# Tuning a minibinder against a C2H2-type domain-containing protein

The target is a C2H2-type domain-containing protein from Methanomicrobiales.

Target sequence (possibly a single domain of the protein): MKAEQSDPKTHRPVVEIGTRESALCTICNVGTALERLHEVRKHVRGDHKRRLDDVAVVLRVVALEAQAMYAISDEEARAALRRERPGGG

Starting binder sequence: SNEEYRKAKRELLRALERFERAPDGDAAAELELARALLKYVTAAAKKRPDKAERIQELAREIFRNPSDKKLARKLVDQLIAVADS

Computed backbone of the complex, before any changes:
Amino acid sequence: MKAEQSDPKTHRPVVEIGTRESALCTICNVGTALERLHEVRKHVRGDHKRRLDDVAVVLRVVALEAQAMYAISDEEARAALRRERPGGG
Amino acid sequence: SNEEYRKAKRELLRALERFERAPDGDAAAELELARALLKYVTAAAKKRPDKAERIQELAREIFRNPSDKKLARKLVDQLIAVADS
Repeated sequence: MKAEQSDPKTHRPVVEIGTRESALCTICNVGTALERLHEVRKHVRGDHKRRLDDVAVVLRVVALEAQAMYAISDEEARAALRRERPGGG
Repeated sequence: SNEEYRKAKRELLRALERFERAPDGDAAAELELARALLKYVTAAAKKRPDKAERIQELAREIFRNPSDKKLARKLVDQLIAVADS
């Protein structure tokens, strides 16, 4: 087992479902997905742009519900969105 | 009620300004705008129940176009005009 020698920034801690920390993780994951959708959107035709926009609506709802459930402030959500994104991986 | 509406309106306009200044595809600014919009729509629909359907329709249009800053500004301005009319 190599858990202790893993680069901590490449590991996500296991979080309990239905907690404030899991909601912050959800917000962060949605943010990543939205940014990737934005990049794909640049390269597709208008009919596919609509489909991507529909997916983005669902993702935003998921993040907003997670934020509301635990009263996560915009400042906290912004911090979560920016601290767990390694630059390219 | 009135104070709740004014606060939600201020927060929406502030979130829109941040969204306009942010790089394209900035998820934090996008989500902040979406959250401020949802809070505003709730307050605006309570203030103007007679306009609630139009308010929700405009909000849905803003949600559908998450990366178009000019459209977002236009639709937010229209939304506020409906609520303040």

All structures here are computed, and every effect on binding is an estimate from those models that no experiment has checked.

Step 1. The first substitutions are R35->F/S67->N. Binder R35, on helix 2, lies against target L64 and Q67 and forms a salt bridge with D74, while the binder's loop residue S67 grazes target H38. Predicted affinity is far lower, so the starting design remains the parent sequence. No reliable bound arrangement emerges, perhaps because phenylalanine cannot replace arginine's charge pairing.

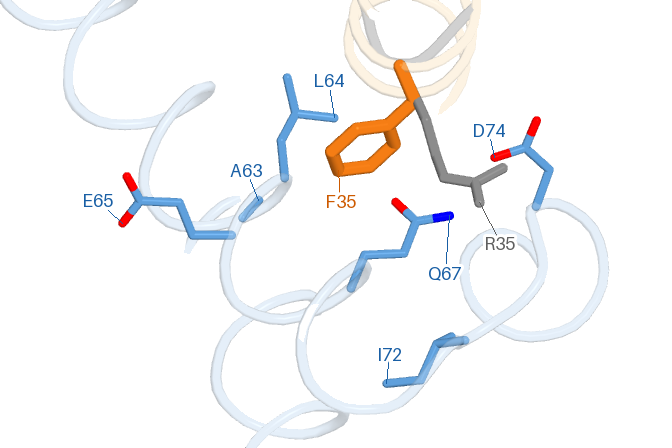
R35->F overlaid on the parent's pose, with the old side chain in gray, the new one in orange and target residues, including L64, Q67 and D74, in blue. Here and below, any dashes link polar atoms that lie close in one sampled model; the text goes by what most predictions agree on, which may be fewer bonds.

Step 2. R35->N/F63->I changes the same arginine along with binder F63, on helix 3, which rests against target R60 and L64 and has a backbone hydrogen bond to R60. The variant is expected to be a much weaker binder. Its placement is uncertain. Asparagine is polar, but probably too short, as well as uncharged, to stand in for arginine.

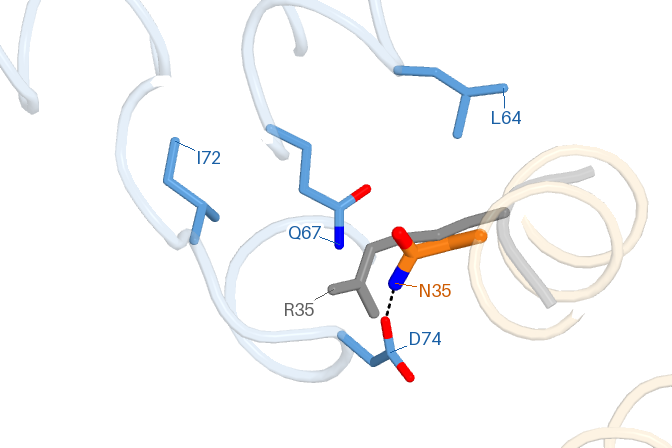
R35->N beside target L64, Q67 and D74.

Step 3. E30->Y/A34->M alters binder E30, which forms a salt bridge with target R60, and binder A34, which touches target L64. The result is a large predicted loss. The model cannot settle on a complex, and either the missing charge or the added bulk could be responsible.

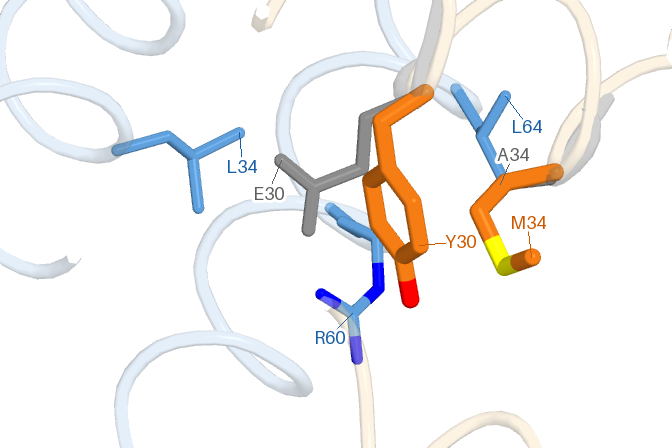
E30->Y/A34->M overlaid on the parent's pose, near target L34, R60 and L64.

Step 4. D26->P/L31->F replaces a binder loop aspartate paired with target R82 and a helix 2 leucine nestled among target L34, R60, A63 and L81. This is expected to reduce affinity sharply. No dependable pose results. The ring may fit poorly in the leucine's space, though proline also removes a charge and restricts the loop.

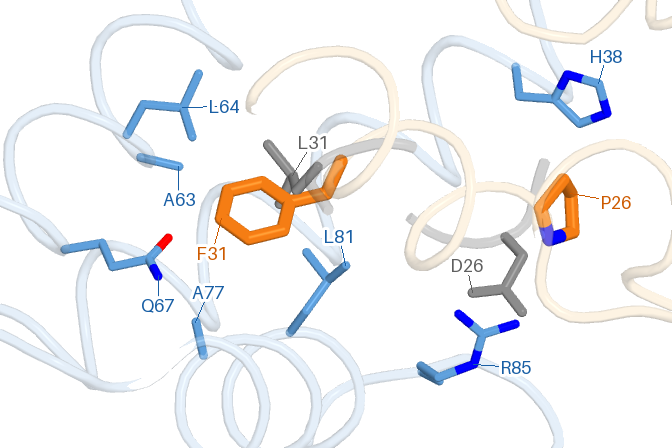
D26->P/L31->F with target H38, A63, L64 and L81.

Step 5. L31->W/R64->E enlarges that leucine and reverses the charge of binder R64, a salt bridge partner of target D54. Predicted affinity is lower. The tryptophan lies against target A77, R78 and L81, away from L34, R60 and A63, and the glutamate only brushes target V57. Binder A27 and A28 also lose contacts, suggesting that the large ring shifts the start of helix 2.

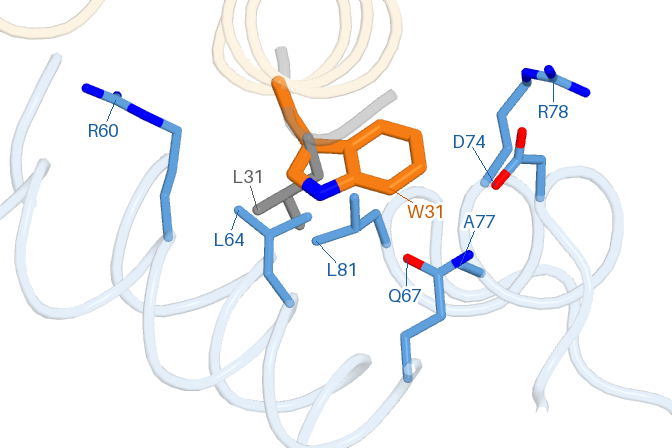
L31->W among target A77, R78 and L81.

Step 6. In L38->Q/P66->I, the binder's leucine is at the edge of contact with target L64, and its loop proline leans on target R60. The pair brings a predicted gain and becomes the parent sequence. Both new residues keep the same contacts, while binder E30 now also packs against target R60. Replacing proline may let the loop settle around that arginine, but neither substitution is tested alone.

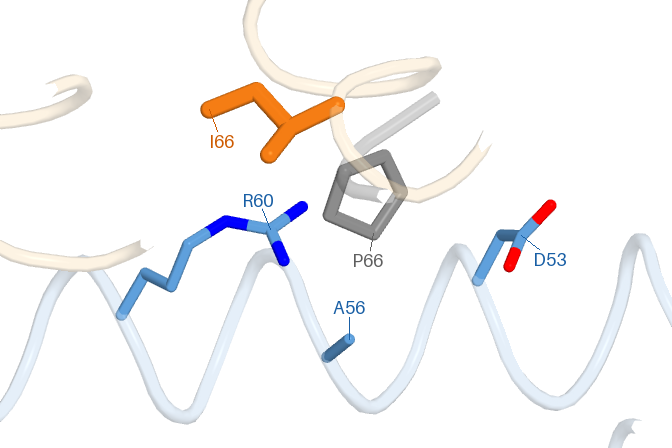
P66->I near target D53, A56 and R60.

Step 7. A27->Q/R35->E changes binder A27, which sits against target G31 and E35, and binder R35, which lies along target L64 and Q67. Predicted affinity falls steeply. The binder has no convincing placement. The new glutamate may be repelled by target D74, and glutamine may crowd the close approach to target G31.

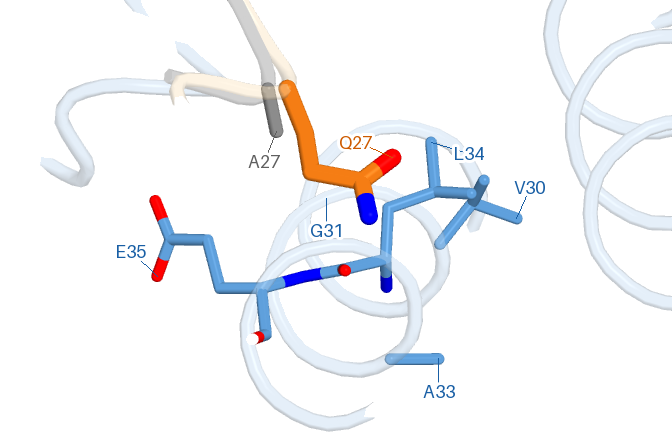
A27->Q overlaid on the parent's pose, by target G31, L34 and E35.

Step 8. L31->E/R64->M swaps the binder leucine contacting target L34, R60, A63 and L81, plus an arginine that now rests on target V57. A much weaker binder is expected. There is no trustworthy pose to inspect, but burying a carboxylate among mostly nonpolar side chains is likely to be costly.

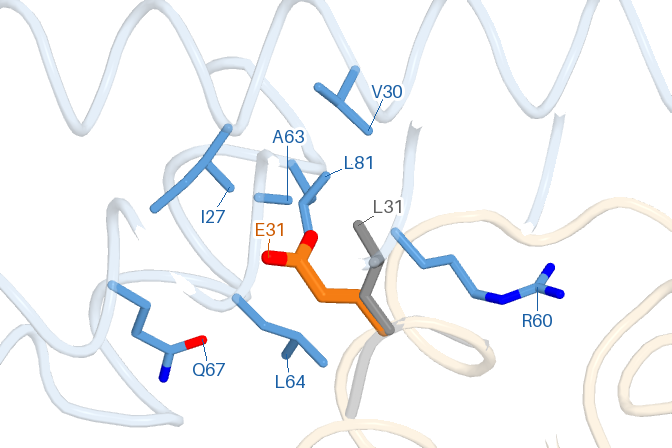
L31->E overlaid on the parent's pose, among target R60, A63 and L81.

Step 9. E32->D/F63->E shortens the binder's salt bridge partner for target R78 and replaces the ring lying on target L64. This is expected to enhance affinity greatly, and both substitutions enter the parent sequence. Binder D32 keeps the salt bridge, and E63 keeps the backbone hydrogen bond to target R60 while giving up the L64 contact. Binder E30 gains packing on target L34, and binder R35 gains a hydrogen bond to target Q67. An acid may suit the positive surroundings of target R60, even without a direct salt bridge.

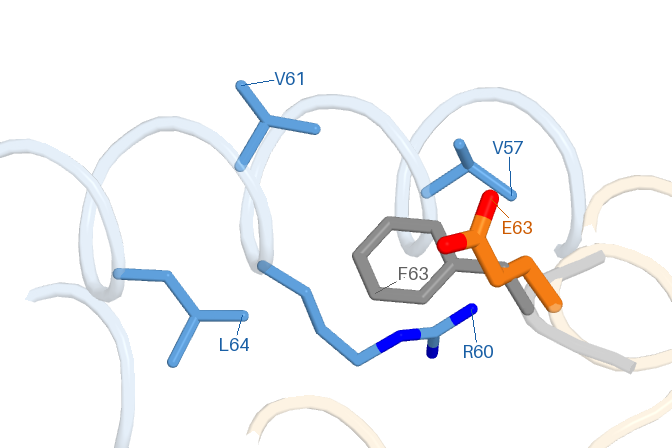
F63->E beside target V57, R60 and L64.

Step 10. L31->W/R35->Y puts aromatic rings in place of the binder's nestled leucine and the arginine bonded to target Q67 and D74. The predicted loss is large. The complex is no longer modeled with confidence, plausibly because tryptophan needs too much room and tyrosine cannot supply the salt bridge.

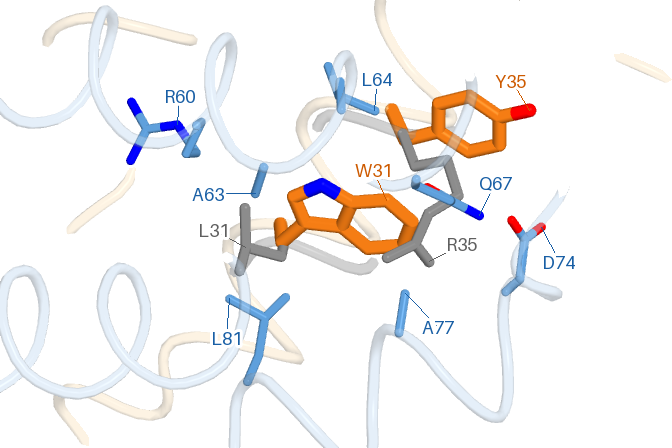
L31->W/R35->Y with target L64, Q67, D74 and L81.

Step 11. E63->F/D68->S restores phenylalanine where the binder has its backbone hydrogen bond to target R60, and changes a loop aspartate with no lasting target contact. Predicted affinity is much lower. The hydrogen bond survives and S68 stays free of steady contacts, but binder E30 loses its packing on target L34. This hints that E63 matters in step 9, although both substitutions here remove negative charge.

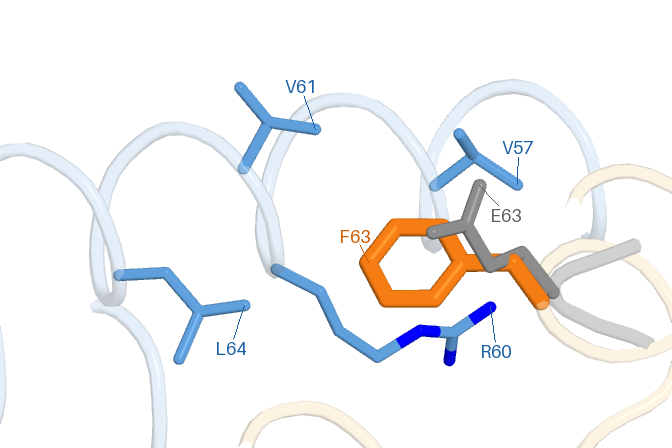
E63->F near target V57, R60 and L64.

Step 12. G25->S/L31->E changes a binder loop glycine that skims target E35 and H38, together with the leucine lodged by target L34 and L81. The variant is expected to be a far weaker binder. As in step 8, no clear pose forms, which makes the shared glutamate at binder position 31 the likely cause.

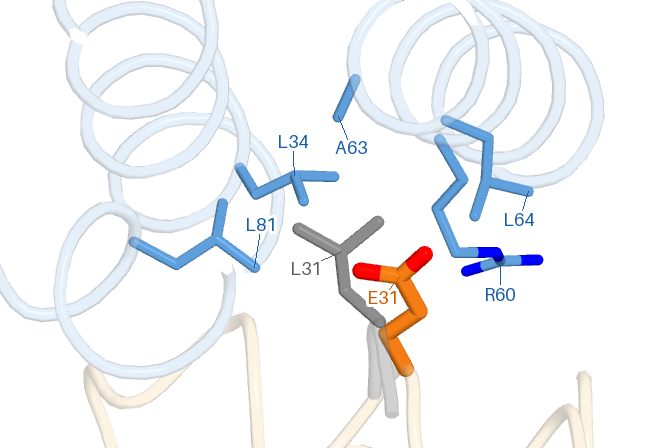
L31->E among target L34, R60, A63 and L81.

Step 13. A28->V/K39->R modifies two helix 2 residues: binder A28 touches target L81, and binder K39 pairs with target D74. Predicted affinity is higher, and this becomes the parent sequence. Valine reaches target R78 and R82 as well as L81, and arginine retains the salt bridge, though binder A27 loses contact with target L34. Fuller packing by valine is a plausible reason, but the arginine may contribute too.

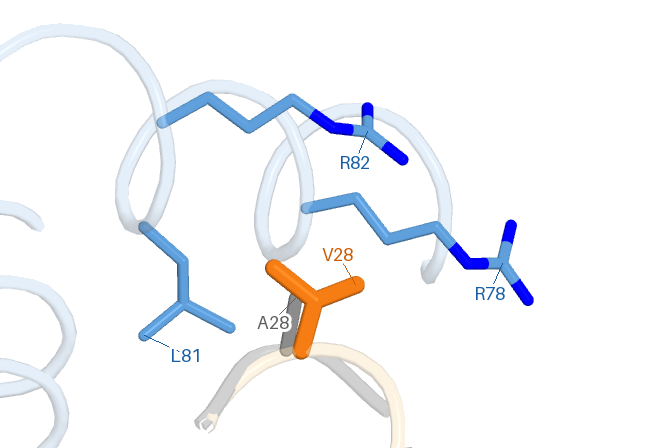
A28->V against target R78, L81 and R82.

Step 14. V28->I/I66->V adds a carbon to the binder residue facing target R78, L81 and R82, and removes one from the residue on target R60. Predicted affinity is essentially unchanged, so the parent sequence stays. Isoleucine keeps the same neighbors at position 28, while V66 only grazes R60. Both changes may be tolerated, or small effects may cancel.

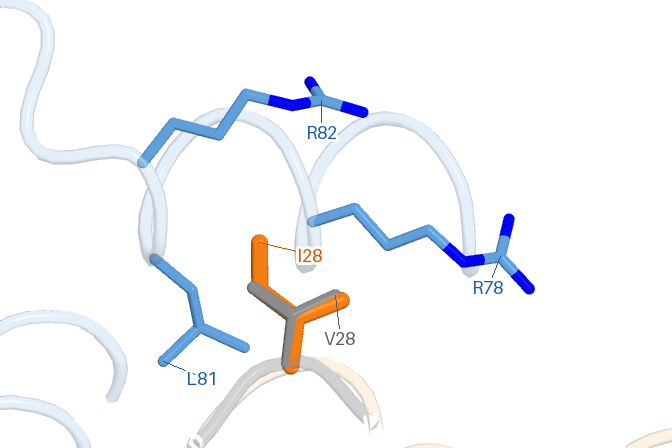
V28->I against target R78, L81 and R82.

Step 15. A34->Y/R64->K changes binder A34, now against target R60, and binder R64, now only loosely touching target D53, D54 and V57. The pair is expected to reduce affinity. Tyrosine spreads over target R60, V61 and L64 and lysine stays peripheral, but binder R35 loses its packing on target Q67. The ring may win its contacts at its neighbor's expense.

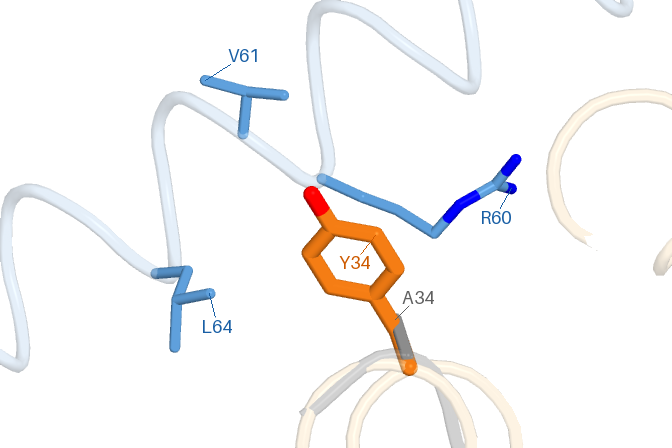
A34->Y beside target R60, V61 and L64.

Step 16. V28->W/D32->E enlarges the binder valine on target R78, L81 and R82, and lengthens the aspartate that both packs and pairs with R78. A large predicted loss follows. Tryptophan misses R82, glutamate keeps only the salt bridge, and binder R35 again stops packing on target Q67. The larger side chains may keep helix 2 from seating closely.

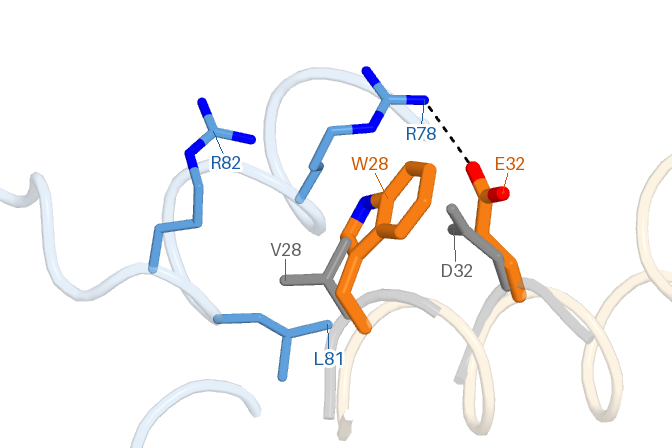
V28->W/D32->E with target R78, L81 and R82.

Step 17. R39->K/E63->F returns two binder positions to their starting residues, replacing the arginine paired with target D74 and the glutamate next to target R60. Predicted affinity drops sharply. Lysine makes no steady contact and binder A34 leaves target R60, although the backbone hydrogen bond at 63 persists and binder R64 pairs with target D54. Taken with step 11, this suggests a preference for glutamate over phenylalanine at 63, with the lost D74 bridge possibly adding to the cost.

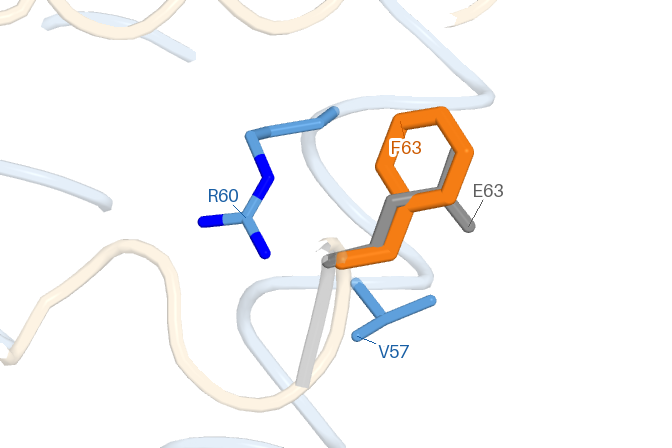
E63->F next to target V57 and R60.

Step 18. E30->A/L31->W trims the binder glutamate that touches target L34 and pairs with R60, and enlarges the adjacent leucine, which shares those neighbors. The variant is expected to bind much more weakly. Alanine scarcely reaches R60, and tryptophan lies against target L64, Q67, A77 and L81. New contacts elsewhere, including a backbone hydrogen bond from binder D24 to target H38, apparently cannot make up for the lost salt bridge and altered packing.

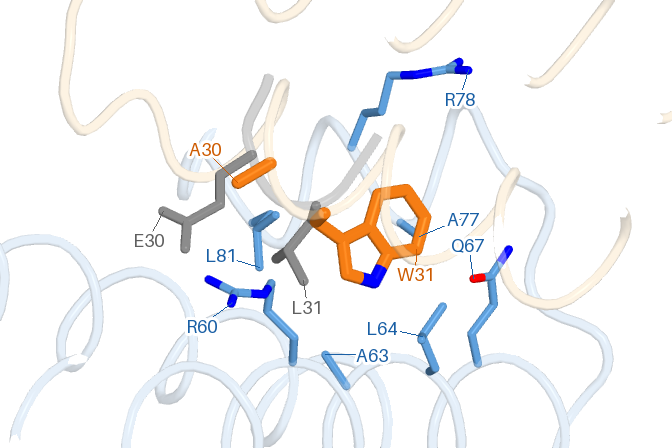
E30->A/L31->W with target R60, L64, Q67 and L81.

Step 19. L31->R/I66->W replaces the binder leucine among target L34, R60, A63 and L81 and the loop isoleucine on R60. Predicted affinity is far lower. The new arginine bonds with target Q67 and D74 but comes close to the like-charged R78, while tryptophan stays on R60. Binder E63 gains a salt bridge to R60, yet binder A27 and E30 lose packing. The added polar bonds seem a poor trade for leucine's fit.

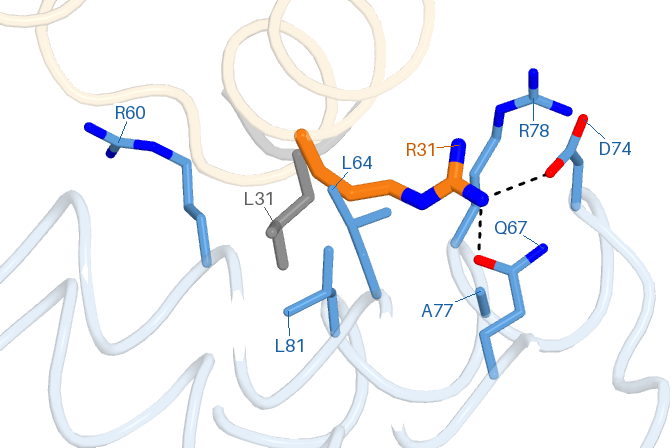
L31->R near target Q67, D74, R78 and L81.

The best design overall comes from step 13. It carries A28->V/E32->D/L38->Q/K39->R/F63->E/P66->I, has a confidently modeled interface and is expected to be a much stronger binder than the starting design.

Final binder sequence: SNEEYRKAKRELLRALERFERAPDGDAVAELDLARALQRYVTAAAKKRPDKAERIQELAREIERNISDKKLARKLVDQLIAVADS

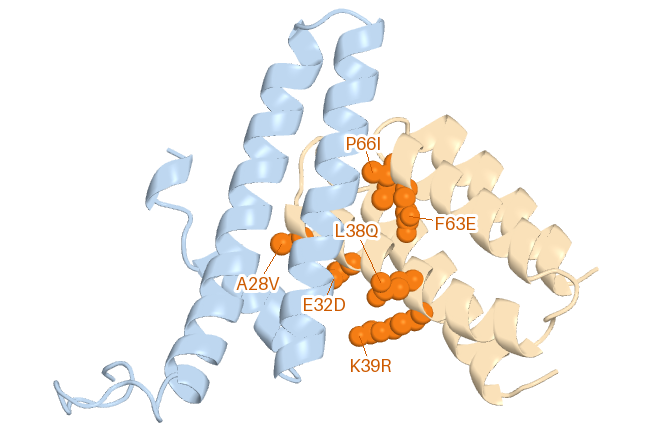
The final complex, with the target in pale blue, the binder in pale orange and side chains that differ from the start as orange spheres.

The predictions favor a binder whose helix 2 lays modestly sized nonpolar side chains against the target's helices. Leucine at binder position 31 fits among target L34, R60, A63 and L81. Valine or isoleucine at 28 covers target R78, L81 and R82, and alanines at 27 and 34 allow a close approach to target G31 and R60.

Around that core, the models favor complementary charges: binder E30 for target R60, binder D32 for target R78, and binder R35 and R39 for target D74, with R35 also hydrogen bonding to target Q67. Beyond helix 2, glutamate at binder position 63 and isoleucine or valine at 66 suit the area around target R60.

The changes to avoid, on these predictions, are aromatic or charged residues at binder position 31, loss of R35 or E30, large rings at 28 or 34, and a return to phenylalanine at 63. Because the substitutions all come in pairs, the advice is firmest at positions 31, 35 and 63, where the pattern recurs with different partners.